# Editing a minibinder against an IS200-like transposase domain

An arginine projects from one of the target's helices, a glutamate one turn away, between a hydrophobic pocket and a patch built around a phenylalanine. This site belongs to a bacterial transposase IS200-like domain-containing protein, and the binder is a helical minibinder of 79 residues. Every structure and binding outcome here is a computed prediction, not an assay result.

Target sequence: MTNYRRNFIAGGSFFFTVNLADRQSRLLTDHIALLREAFRYTRSRHPFQIEAIAVMPEHLHTIWTLPPDDLDYATRWRLIKTTFSRGLPKGERISQSRSNKGERGIWQRQYWEHTLRDEQDFERHAEYIHFNPVKHGHVKSVAEWPYSSFHRFVELGNYAADWGGGVESELCFGER

Starting binder: LSRSLLRRFRRLFRYFRRNGANYFRYFFLYRRFLSYRRRYSRRSSGSSDDFLDEFNDDGDRPLTDEEFEKLLLELLRAA

Folding the sequences together gives this model.
Amino acid sequence: MTNYRRNFIAGGSFFFTVNLADRQSRLLTDHIALLREAFRYTRSRHPFQIEAIAVMPEHLHTIWTLPPDDLDYATRWRLIKTTFSRGLPKGERISQSRSNKGERGIWQRQYWEHTLRDEQDFERHAEYIHFNPVKHGHVKSVAEWPYSSFHRFVELGNYAADWGGGVESELCFGER
Amino acid sequence: LSRSLLRRFRRLFRYFRRNGANYFRYFFLYRRFLSYRRRYSRRSSGSSDDFLDEFNDDGDRPLTDEEFEKLLLELLRAA
């Protein structure tokens, strides 16, 4: 094994579903710039690579790869959630807090995690991620959703630009 | 020449995939290479930022052709 590029040595890869407590919310997409900054801030302190992501108004799916010997995605999610919540406009933060009894009420406490085993497992979960906006009725085609890594996957050759879904529409990876 | 290096890498990746090596680690390396190359090309053309690139900013510099060739040689030796 070579250590030619330590930044290229991957540890574990993980699929996540993370939900807001209010399933009627639009906070994630309404404040996408804040969410992006929460990710950037967290990545600067606790490195990880985002392999795939799609952001819906009230939940998101993502695949991360962490550094070797690092399993602490819990700290990363706590920091992302805290940074996002604290950055919300005061009126929106207070309104959500009253609705869900405190700042932790903005997000569901639990999140779904799945450790990816191989390339097929990655591809299946990535397809679920990219099809998710169509599954939820936000758009009619995968390419129409702007808050998605789909377009990068098309550039990389994983899909045709008109790719319509991975077929397993009955799957539900932690969206409760 | 980027296209030549990309063809070399695609051939190597397909070889590892078919021959049962533990290619999953190389899978993410290949994806990162393609992402860096495309992002670099976009900056030259003045195209808008990609959604995924905006989340993965900083520290993701494109490999030079020399760096990539060196990495391909390392992968070949590991096979």

The binder's second helix lies along the site, its third covers the pocket, and its fourth reaches toward the target's N-terminus. Each round edits the best design so far and is compared with it. Edited residues are always the binder's.

## The second helix and nearby loops

Round 1 makes the edit Arg32Gln, where the arginine rests against the target's Gln49. By the model, the design is about as likely to bind as before, and the edit is not kept. The glutamine only grazes the target's Phe8, while the binder's Arg31 trades a hydrogen bond to target Asn158 for a salt bridge to target Glu51. Gains and losses may roughly cancel.

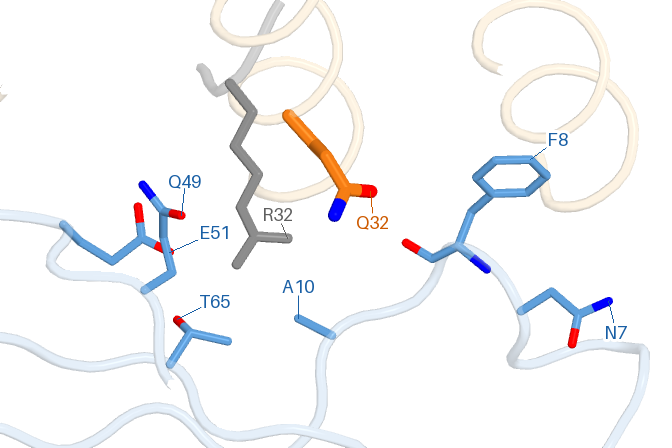
Arg32Gln near target Phe8, Gln49 and Glu51, with the old side chain in gray, the new one in orange and target residues in blue. Throughout, dashed lines are the polar contacts of just the one model drawn; a bond that most other predictions lack is treated as absent in the text.

Round 2 pairs Ser35Asn with Pro62Gly. The serine hydrogen-bonds to the target's Arg152, and the proline sits in a loop without lasting target contact. The model finds this design more likely to bind, so both edits carry forward. Asn35 keeps the hydrogen bond, and Gly62 also stays clear of the target. An amide may reach the arginine more comfortably, or glycine may relax the loop, but the contacts cannot decide.

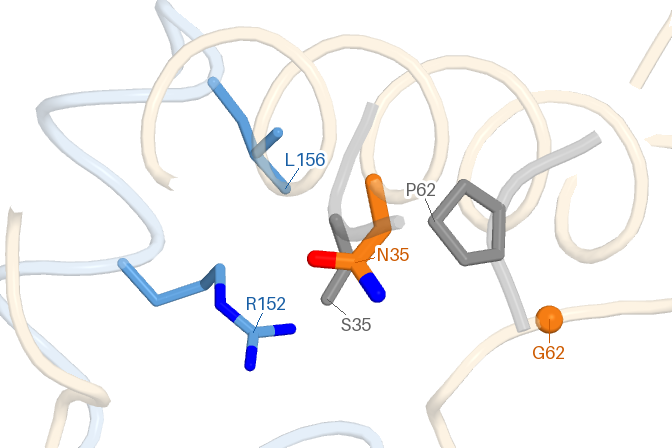
Ser35Asn and Pro62Gly, with target Arg152 and Leu156.

In round 3, Arg31Val replaces a side chain that lies against the target's Phe122 and Phe153 and hydrogen-bonds to its Asn158. Binding becomes less likely in the model, and Arg31 stays. The variant cannot be placed reliably on the target. Arginine offers a long stem for aromatic rings and a polar tip beyond them, and valine probably falls short on both.

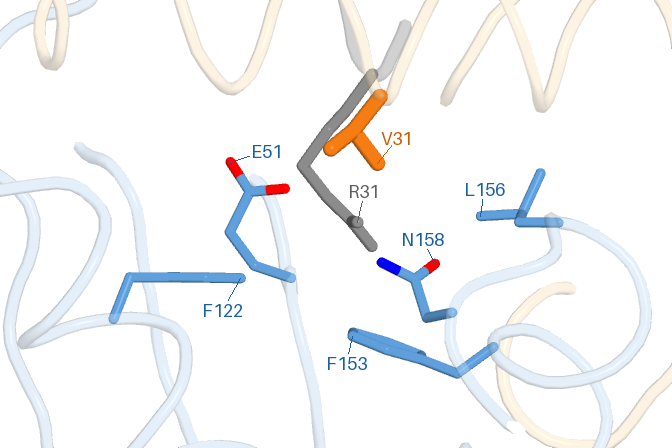
Arg31Val with target Phe122, Phe153 and Asn158.

Round 4 combines Phe24Trp and Leu34Ile. The phenylalanine covers the target's Leu116 through Glu119, while the leucine just brushes its Leu156. The pair is less likely to bind, by the model, and is dropped. No dependable binding arrangement emerges. Tryptophan may be too large, or isoleucine's branching near the backbone may strain the helix.

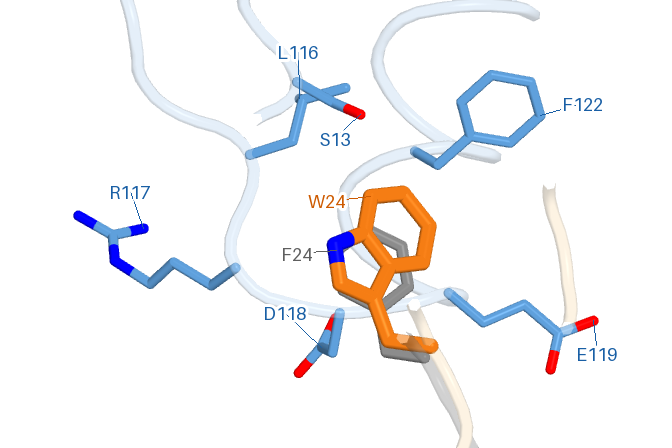
Phe24Trp with target Leu116, Glu119 and Phe122.

Round 5 tries Asn35Tyr and Asp50Gln. Both old residues engage the target's Arg152, the asparagine by a hydrogen bond and the aspartate, from a loop, by a salt bridge, though it also lies near the like-charged target Glu155. The model judges binding less likely, and neither edit is kept. The binder's placement is uncertain. A bulky ring or the loss of a negative charge could each upset the packing around Arg152.

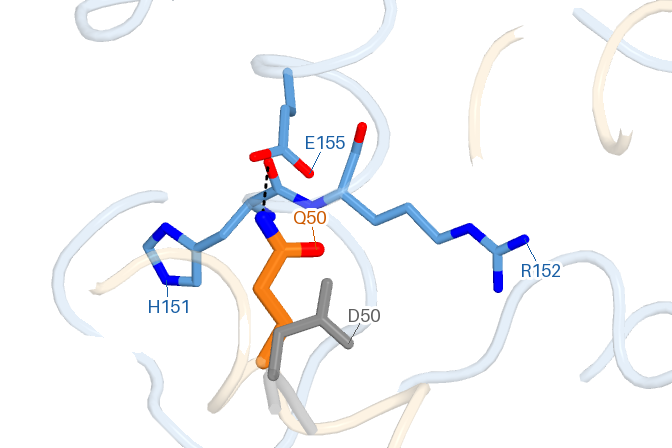
Asp50Gln with target His151, Arg152 and Glu155.

## The pocket and the charged rim

Round 6 joins Phe24Trp to Phe55Val. Phe24 covers the target's Leu116 through Glu119, and Phe55, on the third helix, fills the pocket lined by target Leu35, Arg36, Phe39 and Ile50. This design is far less likely to bind, by the model, and is discarded. It has no trustworthy docked structure. The fall exceeds that of round 4, which also had Trp24, hinting that valine leaves the pocket underfilled.

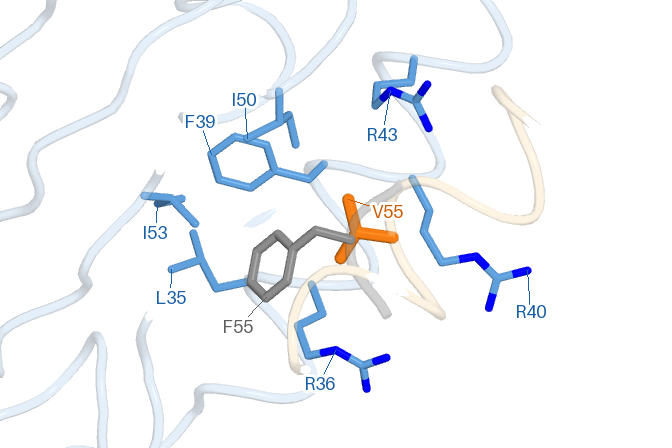
Phe55Val with target Leu35, Arg36, Phe39 and Ile50.

Round 7 brings Arg38Ala and Leu71Val. Arg38 touches the target's Leu156 and forms a salt bridge with its Glu155, but presses against its positive Arg152. Leu71, on the fourth helix, now has no stable contact. The modelled chance of binding rises, and both edits are kept. Ala38 sits against Arg152, Val71 meets target Tyr4 and Phe8, and the binder's Leu34 and Asn35 settle onto target Leu156 and Arg152, respectively. Relief of crowding and repulsion may help, as may the valine's packing.

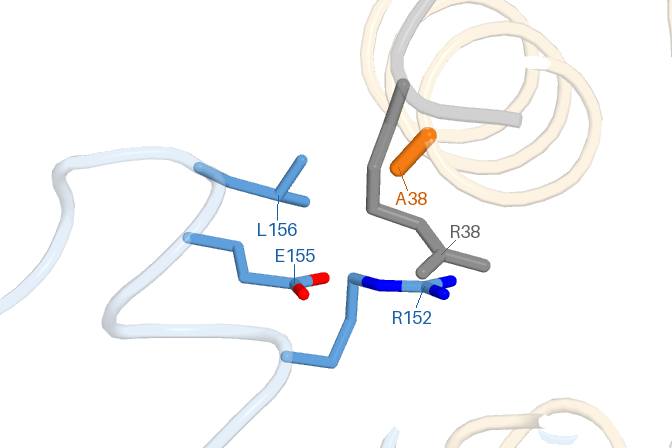
Arg38Ala with target Arg152, Glu155 and Leu156.

Round 8 edits the third helix with Phe51Trp and Phe55Met. Phe51 nestles among the target's Ile32, Ile53, Val55, Tyr147 and Ser148, beside Phe55 in the pocket. The model makes this pair much less likely to bind, so both phenylalanines remain. The variant finds no convincing position. Tryptophan may overfill its space, or flexible methionine may fit more loosely than a ring.

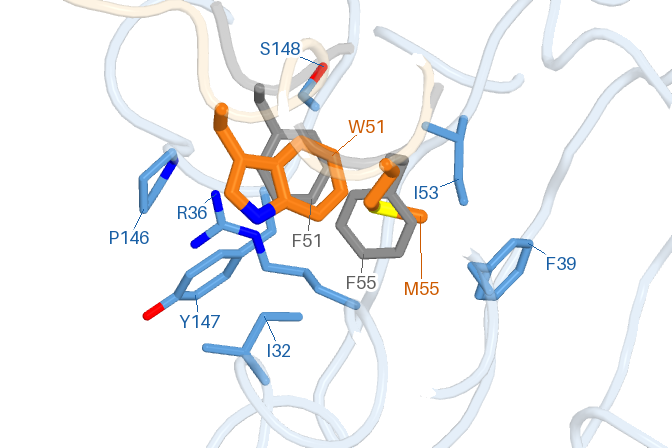
Phe51Trp and Phe55Met with target Ile32, Phe39, Ile53 and Tyr147.

Round 9 introduces Ser41Arg and Lys70Arg, on the second and fourth helices, where neither old residue holds a target contact. By the model, binding is more likely, and both carry forward. Neither arginine engages the target. The binder's Glu74 gains contact with target Tyr4, while its Leu63 and Phe68 leave target Phe8. These shifts do not clearly explain the gain.

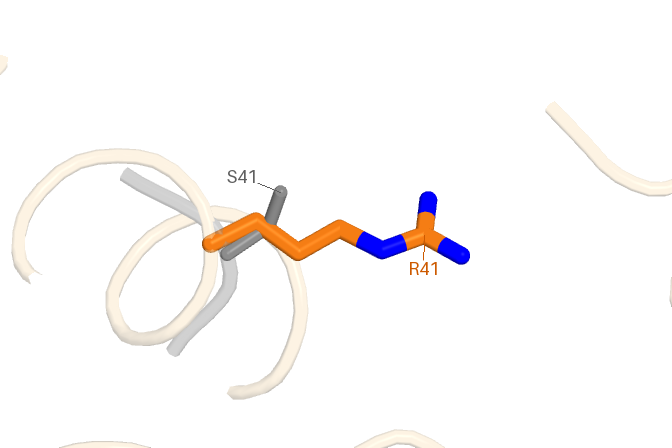
Ser41Arg, with no target residue close enough to be drawn.

Round 10 tests Arg42Lys. This arginine on the second helix forms a salt bridge with the target's Glu155, despite lying near its Arg152. The lysine version is less likely to bind, by the model, and is set aside. Lys42 hardly reaches either residue. Charge alone seems insufficient, and arginine's longer reach and broad tip probably make the bridge possible.

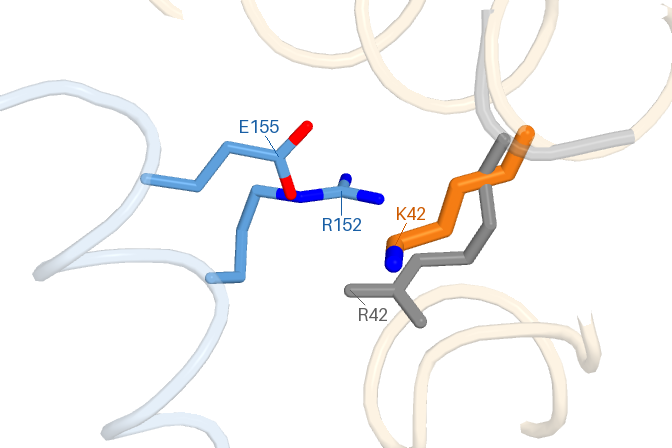
Arg42Lys with target Arg152 and Glu155.

Round 11 makes Phe55Ile alone, replacing the ring that touches the target's Ile32, Leu35, Arg36, Phe39, Ile50 and Ile53. The model considers binding far less likely, and Phe55 stays. No reliable complex is predicted. Since isoleucine is also strongly hydrophobic, shape is the likely problem: it is shorter and branches right beside the backbone.

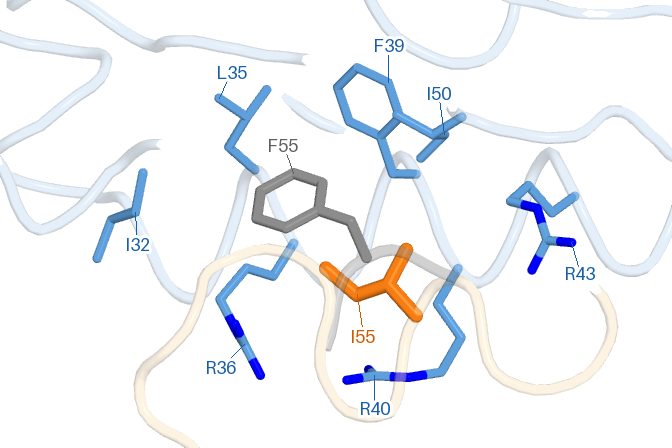
Phe55Ile with target Ile32, Leu35, Phe39 and Ile50.

## The face of the second helix

In round 12, Phe28Ile changes a ring lying on the target's Ser13, Glu51 and Phe122. The design is more likely to bind, by the model, and Ile28 is kept. It retains Glu51 and Phe122 and exchanges Ser13 for target Thr65. The binder's Phe24 takes over Ser13, and its Arg32 gains a hydrogen bond to the backbone of target Ile9. A smaller side chain may let the helix sit closer to the target's strands.

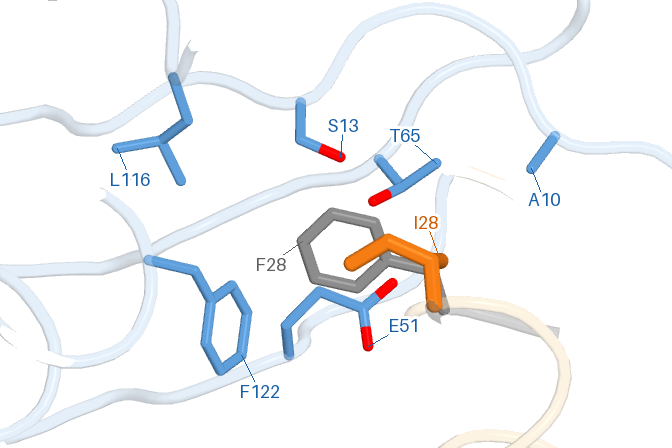
Phe28Ile with target Ser13, Glu51, Thr65 and Phe122.

Round 13 tries Ala38Val, where the alanine rests on the target's Arg152. The modelled likelihood of binding drops, so alanine remains. Val38 touches target Glu155 as well, but the binder's Phe13 and Arg17 lose target Glu119, and its Leu29 loses target Ala10. Even modest bulk here may shift the helix and cost contacts farther away.

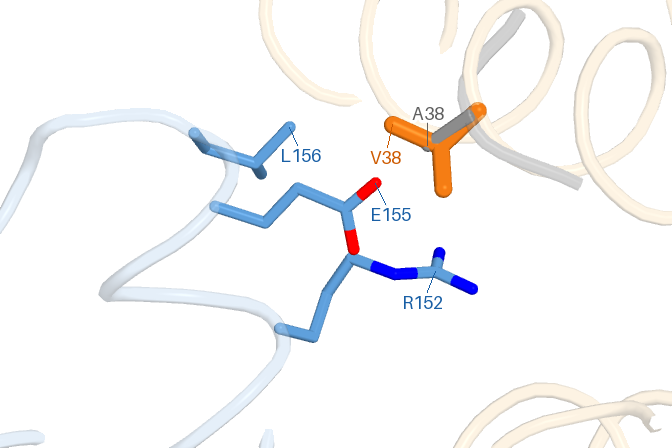
Ala38Val with target Arg152, Glu155 and Leu156.

Round 14 couples Leu34Gln with Glu74Ser. The leucine lies against the target's Leu156, and the glutamate, on the fourth helix, against its Phe8. The model sees binding as about equally likely, and the edits are not adopted. Both new residues keep those partners, suggesting that these peripheral positions tolerate some variety.

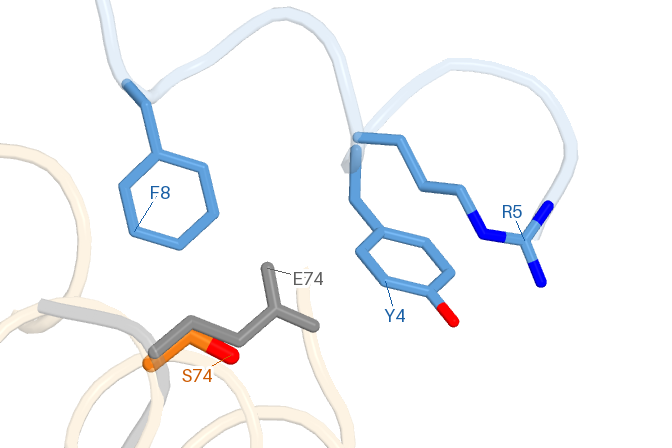
Glu74Ser with target Tyr4, Arg5 and Phe8.

## The pocket and the outer helices

Round 15 makes Asn56Tyr and Glu74Tyr. Asn56, at the pocket's edge, touches the target's Arg43 and Ile50 and hydrogen-bonds with both, while Glu74 rests on target Phe8. By the model, the result is far less likely to bind, and it is discarded. Tyr56 keeps the bond to Ile50's backbone and adds one to target Gln49, but loses the Arg43 bond and the packing on Ile50. Tyr74 holds no target contact. Either ring may be too bulky for its place.

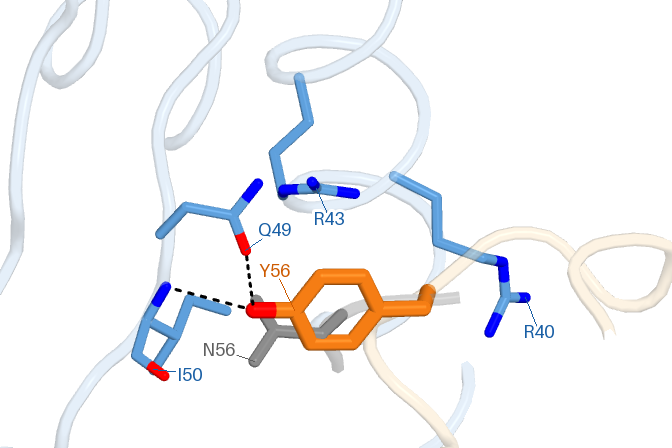
Asn56Tyr with target Arg43, Gln49 and Ile50.

Round 16 combines Arg32Gln and Phe55Leu. Arg32 now bonds to the backbone of the target's Asn7 and Ile9 and forms a salt bridge with its Glu51, while Phe55 fills the pocket. The design is no more or less likely to bind, by the model, and neither edit is kept. Gln32 hydrogen-bonds to Ile9 and Glu51. Leu55 loses target Ile32 and Leu35 but holds Arg36, Phe39, Ile50 and Ile53. Like phenylalanine, leucine branches one carbon farther out than valine or isoleucine, which may explain its fit.

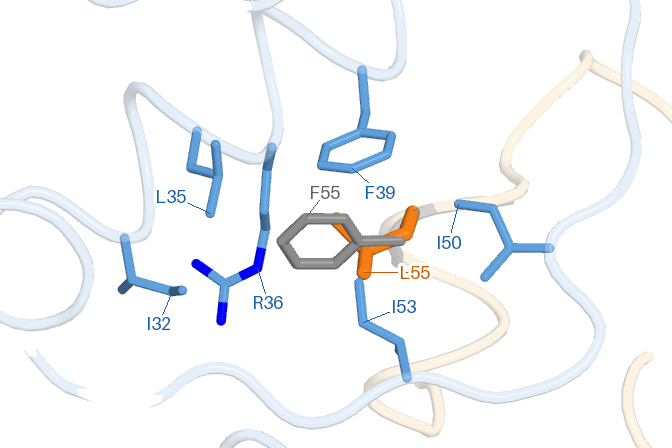
Phe55Leu with target Leu35, Phe39, Ile50 and Ile53.

Round 17 applies Phe24Gln and Val71Glu. Phe24 spans the target's Ser13, Leu116 through Glu119, and Phe122, while Val71 sits on its Tyr4 and Phe8. Binding is much less likely in the model, and both edits are dropped. The binder docks differently, with neither new residue holding onto the target. Making both nonpolar contacts polar probably removes support for the earlier arrangement, though their shares cannot be separated.

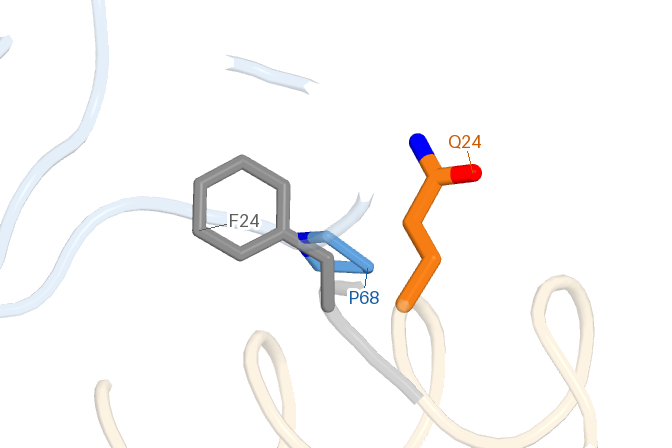
Phe24Gln with target Pro68, the old binder laid onto the new pose.

Round 18 makes Tyr15Arg, at a first-helix position without persistent target contact. The model rates this design more likely to bind, and the edit is kept. Arg15 also stays off the target, but the helix's contacts change. The binder's Ser4 bonds to the backbone of target Gly157 and its Leu5 meets target Leu156 and Asn158, while its Phe13 and Arg17 release target Glu119. The benefit is probably indirect, through how this helix sits.

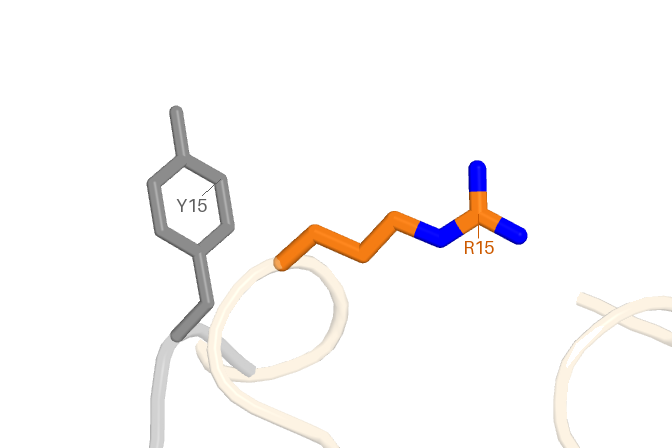
Tyr15Arg, with no target residue close enough to be drawn.

## The whole interface

The best design overall comes from round 18 and carries Tyr15Arg, Phe28Ile, Ser35Asn, Arg38Ala, Ser41Arg, Pro62Gly, Lys70Arg and Leu71Val. By the model, it is far more likely to bind than the start, and its interface is predicted with confidence.

Final binder: LSRSLLRRFRRLFRRFRRNGANYFRYFILYRRFLNYRARYRRRSSGSSDDFLDEFNDDGDRGLTDEEFERVLLELLRAA

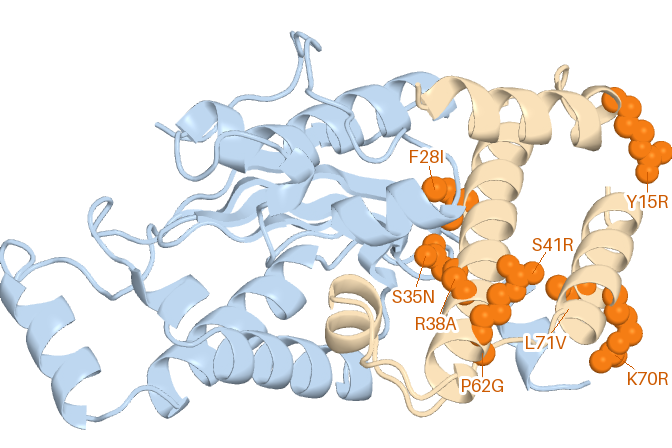
The final complex, with the target in pale blue, the binder in pale orange and side chains that differ from the start as orange spheres.

The predictions favor phenylalanines at binder positions 51 and 55 in the pocket, edged by Asn56. Leucine appears tolerable at 55, whereas isoleucine fares poorly, as do the paired edits containing valine or methionine there. Around the target's Phe122, they favor the binder's Phe24, a compact Ile28 and a long Arg31. Binder position 32 accepts arginine or glutamine, and a small nonpolar Val71 suits the target's Tyr4 and Phe8.

Around the target's Arg152, the favored binder has polar or acidic partners in Asn35, Asp50 and Asp53, a small alanine at 38, and arginine rather than lysine at 42 to reach target Glu155. The predictions argue against added bulk at 38 and shortening at 31. Less certainly, because these edits came in pairs, they also discourage larger rings at binder positions 24, 35, 51, 56 and 74, and polar side chains at 24 and 71.